# A nanobody against a DUF3489 domain-containing protein

The target was a DUF3489 domain-containing protein from the Cyanobacteriota/Melainabacteria group.

Target sequence: MSDLEESPAEKKPSAAKPPAEKNPADNKVVKLLDKNPLGMTLPEMAGGVRQMKKIRILRPILGEAIRSGLVMPVSQRAGHTVYRLVKYLGPR

Starting nanobody, numbered sequentially: QVKLEESGGGLVQAGGSLRLSCAASERLFRAPYTAWFRQAPGAEREFVAVINRGGDITYYADSVKGRFTISRDNAKVTVYLQMNNLKREDTAVYFCAVDERGIMSILPGDYDYWGQGTQVTVSS

In silico complex, binder last:
């Protein structure tokens, strides 16, 4: 029955409460990072460093994903922070 | 006024503990993210830890995980860095920084406001 207990990744998000009625996994950044488990930078999510409007649109969406506890920074690439889904980071 | 001010640095023996404080103006304390960085002589600034405004989301550099804890106290309008089991390689000037743009970052260039820094020196 308690097979979900072996997924301790849920412990660390400590989001004060899940968004009671929204599914945080529907976040566009979360979906992009799910397709790219090794991580992406914000320009990569937007389609390139020249995609200024898309970067500006995605920035608050990335912020929501981080605030929900689903996304974390992990490294940098080309002068930009790389983000991954927390579920792919292991039990750190 | 819009200020960040670090305090609590000093000389400490290896294995010891120290708590740094970052006093912030109310505006900067309400920013989405507050981070600690450090800079050793001759090195670039290095990410240490970051905490969100709610205090419930934190992230640490691998070199300090399990030894350092970032926290905040809303009543005192202060962010803390508790440093335990200090090592010689923790010797650096420590800075607090604030990002008002709403994303968590490990890069110094993504933080808008900085304190003056406080020196931590770990002796053997």
């Amino acid at each position: 029955m308690s097979d979900l207990e072996e997924s301790p990744a849920e412990k660390k998000p400590s989001a004060a409460k899940p968004p009671a009625e929204k599914n945080p996994a529907d976040n566009k950044v979360v979906k992009l990072l799910d397709k790219n488990p090794l991580g992406m930078t914000l320009p990569e999510m937007a389609g390139g460093v020249r995609q200024m409007k898309k970067i500006r649109i995605l920035r608050p969406i990335l912020g929501e994903a981080i605030r929900s506890g689903l996304v974390m920074p992990v490294s940098q690439r080309a002068g930009h922070t790389v983000y991954r889904l927390v579920k792919y980071l292991g039990p750190r | 006024q819009v200020k960040l001010e670090e305090s609590g640095g000093g000389l400490v023996q290896a294995g010891g503990s120290l708590r740094l404080s970052c006093a912030a103006s109310e505006r900067l304390f309400r920013a989405p993210y507050t981070a600690w960085f450090r800079q050793a002589p001759g090195a670039e600034r290095e990410f240490v830890a970051v905490i969100n405004r709610g205090g419930d989301i934190t992230y640490y550099a691998d070199s300090v995980k399990g030894r350092f804890t970032i926290s905040r106290d809303n009543a005192k309008v202060t962010v803390y860095l508790q440093m335990n089991n200090l090592k010689r390689e923790d010797t650096a000037v420590y800075f607090c920084a604030v990002d008002e743009r709403g994303i968590m970052s490990i890069l110094p260039g993504d933080y808008d406001y900085w304190g003056q820094g406080t020196q931590v020196t770990v002796s053997s």

Every structure and binding effect described here was computed, not measured.

## The CDR3 loop

The first design, R101D/L107A, was a poorer predicted binder than its parent, the starting nanobody. In CDR3, Arg101 had sat near the target's Arg59, and Leu107 had packed against the target's Gln76 and His80. Aspartate might have relieved the like-charge pairing, but no reliable pose emerged, and neither swap could be blamed alone.

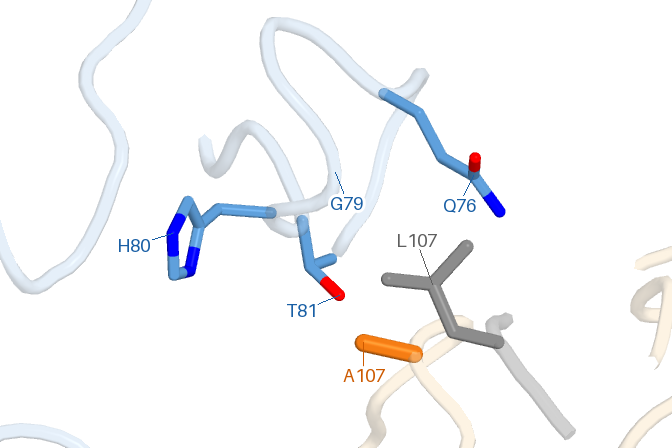
L107A near Gln76, His80 and Thr81, with the old side chain gray, the new one orange and target residues blue. Throughout, dashed lines are the polar contacts of just the one model drawn; a bond that most other predictions lack is treated as absent in the text.

Predicted affinity also decreased with R101D/S105L. Leucine could not supply the hydroxyl with which Ser105 had hydrogen-bonded to the target's Thr81. The pose was uncertain, and although both designs so far shared Asp101, neither tested it separately.

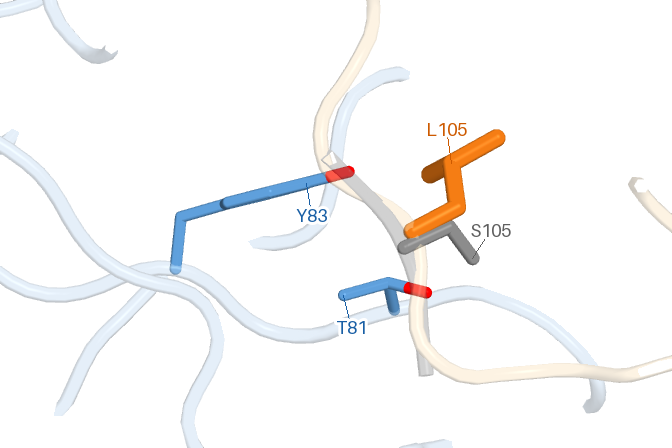
S105L laid onto the parent's pose, near target Thr81 and Tyr83.

## CDR2 and the CDR3 hydrophobic residues

I57V, in CDR2, gave a poorer predicted binder. Ile57 had only grazed the target's Ile66, Arg67 and Gly69. Such light contacts did not explain why removing a methyl group left no dependable pose.

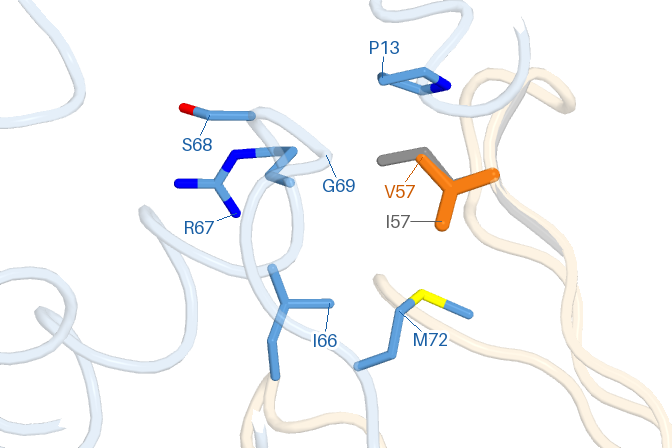
I57V laid onto the parent's pose, near target Ile66, Arg67 and Gly69.

With D56F/I106H, predicted affinity decreased. Asp56 in CDR2 had no lasting contact, whereas Ile106 had rested against the target's Pro73, Ser75 and Thr81. A polar ring may have fitted that patch badly, though the complex was too uncertain to tell.

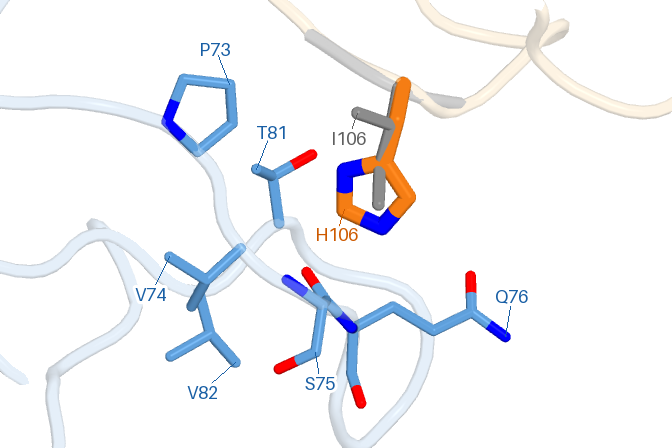
I106H laid onto the parent's pose, near target Pro73, Ser75 and Thr81.

M104I on its own made a poorer predicted binder. Met104 had lain against the target's Ile66 and Pro73, its backbone hydrogen-bonded to Tyr83 of the target. Isoleucine stayed hydrophobic yet yielded no convincing pose, suggesting a need for methionine's flexible, unbranched shape.

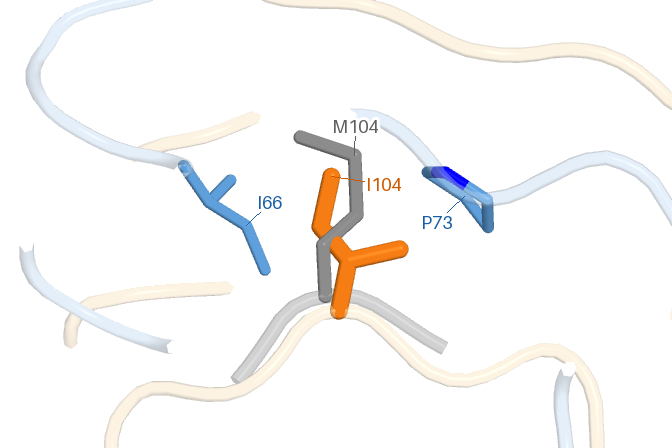
M104I near target Ile66 and Pro73.

## CDR1 and the flanks of CDR3

Y33D/L107F left predicted affinity about unchanged. In CDR1, Asp33 lost the tyrosine's contact with the target's Ile66, while Phe107 gave up Gln76 and His80 and merely brushed Gly79. The pose shifted, and the backbone bond to the target's Tyr83 passed from Met104 to Ile103. Arg101 gained packing against Arg59, and Ile106 traded Pro73 and Ser75 for Gln76. Gains perhaps offset losses, and the parent stayed.

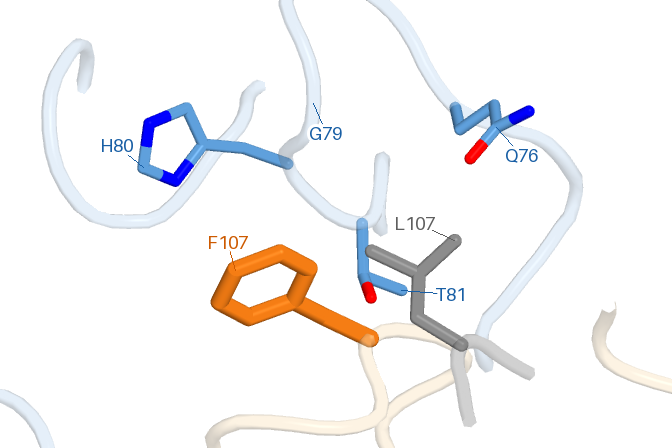
L107F near target Gln76, Gly79 and His80.

Y33S/I103F was a poorer predicted binder, with no trustworthy pose. Serine removed the ring that had met the target's Ile66, and phenylalanine added bulk where Ile103 had met its Arg59. Since the previous design had tolerated losing Tyr33, crowding at 103 was plausible, though unproven.

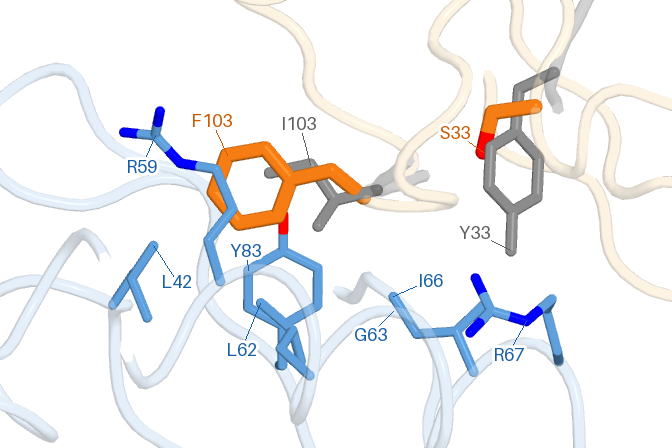
Y33S/I103F near target Arg59, Leu62 and Ile66.

Predicted affinity decreased for G102E/L107V. Gly102 had just skimmed Gly63 in the target's helix, possibly leaving little room for glutamate. Valine also shortened the side chain facing the target's Gln76 and His80. Without a settled pose, the cause stayed open.

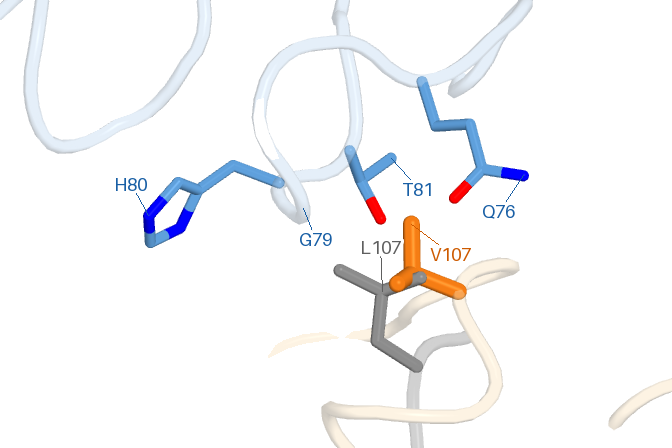
L107V near target Gln76 and His80.

Next, S105A/L107F proved a poorer predicted binder. Alanine removed the hydroxyl that had bonded to the target's Thr81, and the docking became uncertain. Phe107 had been tolerated alongside Asp33, so suspicion fell on the serine's loss.

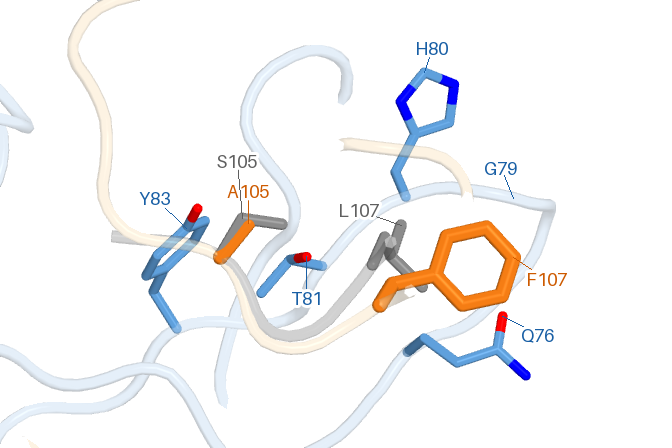
S105A/L107F near target Gln76, His80 and Thr81.

## Facing the target's strands

Y59L/G102L decreased predicted affinity. In CDR2, Tyr59 had packed against the target's Met72 and Pro73 and hydrogen-bonded to the Pro73 backbone. Leucine's side chain could not make that bond, while Leu102 again put bulk opposite the target's Gly63. No reliable complex was available to distinguish these effects.

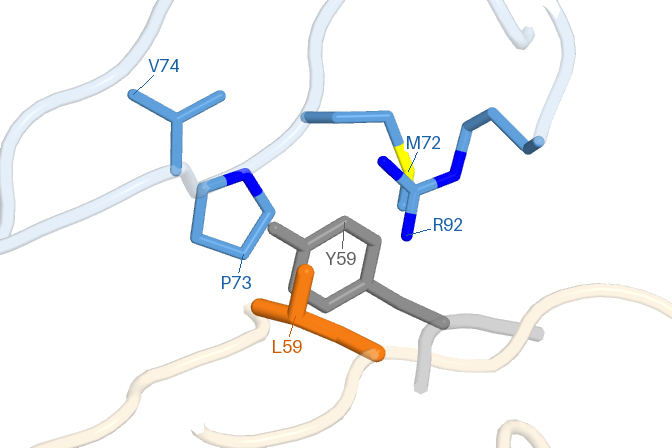
Y59L near target Met72 and Pro73.

Y33L/L107T came out a poorer predicted binder. Both swaps shrank side chains that had touched the target, at Ile66 and at Gln76 and His80 respectively. The pose was uncertain, and those contacts explained little, since Y33D/L107F had shed them without evident cost.

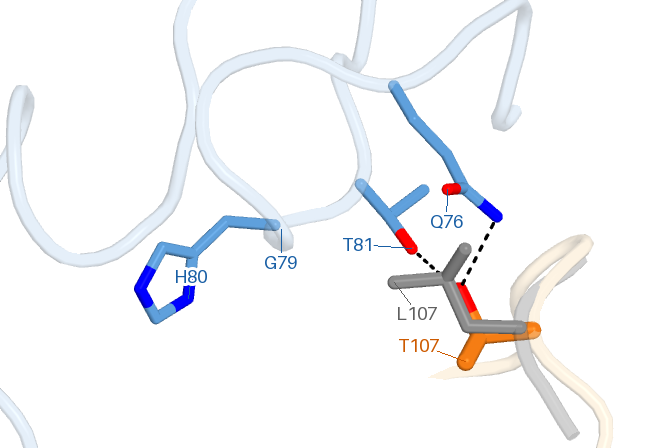
L107T near target Gln76 and His80.

For Y59V, predicted affinity held roughly steady. Valine still touched the target's Met72 and Pro73 but lost the hydrogen bond, while Ile106 picked up contact with the target's Gln76. The aromatic ring thus appeared dispensable. The parent was kept.

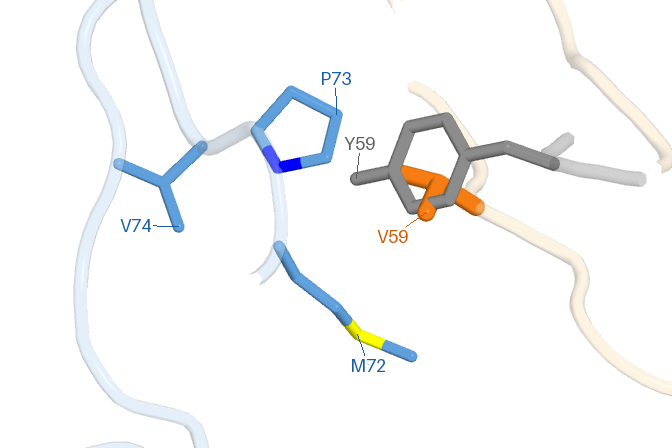
Y59V near target Met72 and Pro73.

D56F/I106Y was a poorer predicted binder, lacking a credible pose. Another ring had replaced Ile106 against the target's Pro73, Ser75 and Thr81. That patch may have preferred an aliphatic group, but Phe56 accompanied both rings and could equally have been responsible.

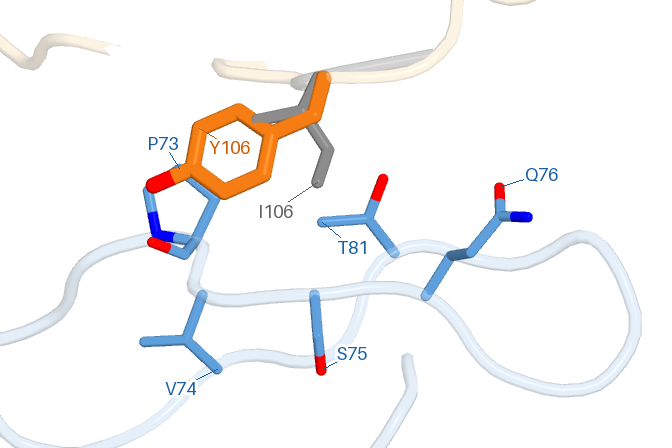
I106Y laid onto the parent's pose, near target Pro73, Ser75 and Thr81.

With Y59N, predicted affinity increased. Asparagine kept the packing against the target's Met72 and the hydrogen bond to its Pro73 backbone, giving up only the packing on Pro73. The backbone bond to the target's Tyr83 moved from Met104 to Ile103, and Ile106 gained one to Thr81. A shorter side chain that could still donate a hydrogen bond may have let CDR3 seat better. This design became the parent.

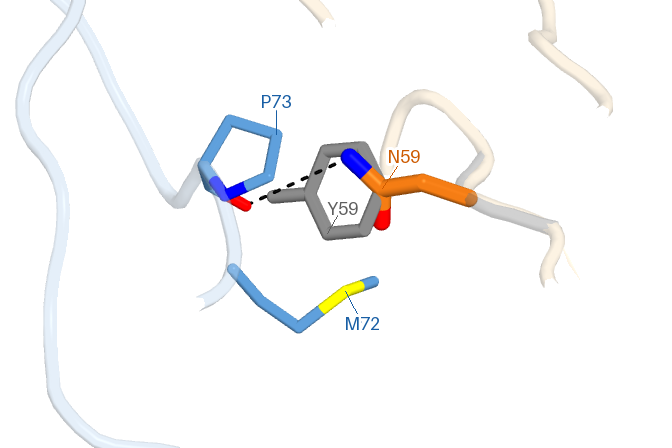
Y59N near target Met72 and Pro73, with the old binder laid onto the new pose.

## Across the helix and strands

D99E/I103T was a far better predicted binder than the Y59N parent. Neither aspartate nor glutamate at CDR3 position 99 held a steady target contact. Thr103, like isoleucine, packed against the target's Arg59 and Leu62 and kept the backbone bond to Tyr83, while Ile57 gained packing against the target's Arg67. A smaller, more polar residue may have suited position 103, but the contacts hardly explained so large a gain, and neither swap was tested alone. Both were carried forward.

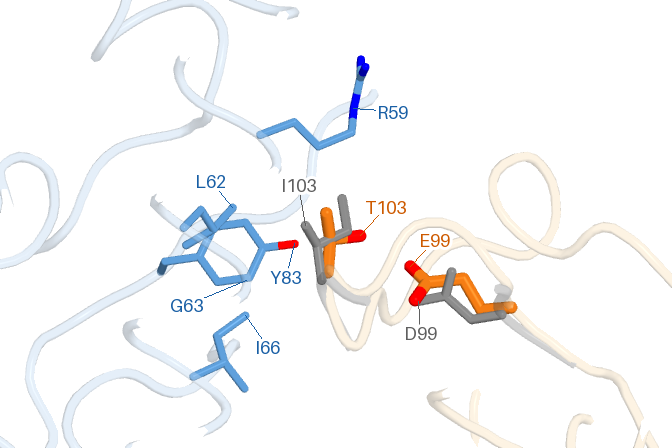
D99E/I103T near target Arg59, Leu62 and Tyr83.

Adding I57L/L107A increased predicted affinity over that parent. Leu57 left the target's Arg67 and only lightly touched Ile66 and Met72. Ala107 lost the packing against Gln76 and His80 but made a backbone hydrogen bond to the target's Thr81. Ile106 gained packing and a backbone bond with Gln76, and Thr103 added a side-chain bond to Tyr83. Trimming 107 possibly let the loop approach the strands, though the credit belonged to the pair. Both were kept, so L107A, once part of a poorer predicted binder, was compatible with a gain in different company.

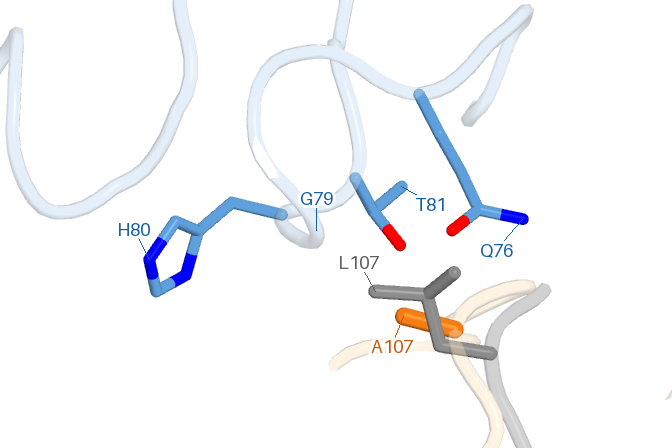
L107A near target Gln76, His80 and Thr81.

## The whole interface

The best design combined I57L/Y59N/D99E/I103T/L107A. It was a far better predicted binder than the starting nanobody, with a confidently modelled interface.

Final sequence: QVKLEESGGGLVQAGGSLRLSCAASERLFRAPYTAWFRQAPGAEREFVAVINRGGDLTNYADSVKGRFTISRDNAKVTVYLQMNNLKREDTAVYFCAVEERGTMSIAPGDYDYWGQGTQVTVSS

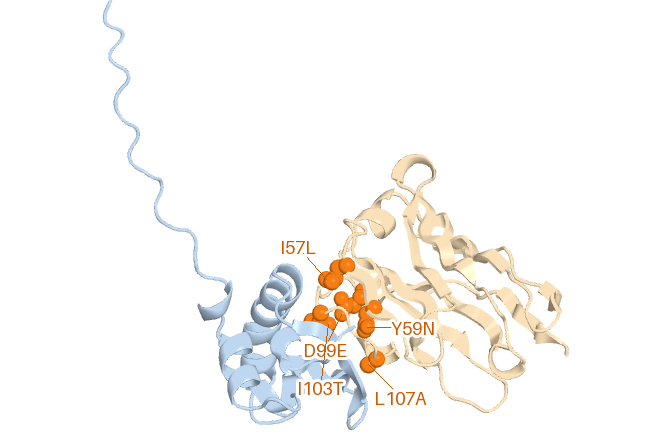
The final complex, with the target pale blue, the binder pale orange and side chains changed from the start as orange spheres.

The predictions favored an interface carried by binder residues 103 to 107, bridging the target's helix and strands. At 103, that meant a small hydroxyl-bearing residue against Arg59, Leu62 and Tyr83, and at 104, a flexible methionine over Ile66, Met72 and Pro73. Ser105 supplied a hydroxyl for Thr81, while aliphatic Ile106 covered Pro73, Ser75, Gln76 and Thr81. A small residue sufficed at 107, where the backbone bonded to Thr81. In CDR2, position 59 did best with a compact donor to the target's Pro73 backbone.

The clearest swaps to avoid were isoleucine at 104 and valine at 57. Evidence from paired swaps also argued, less firmly, against rings at 56, 103 or 106, bulk at 102 and losing the hydroxyl at 105. Nor did the predictions reward aspartate at 101: the binder's arginine remained, packed against the target's Arg59 despite their shared charge.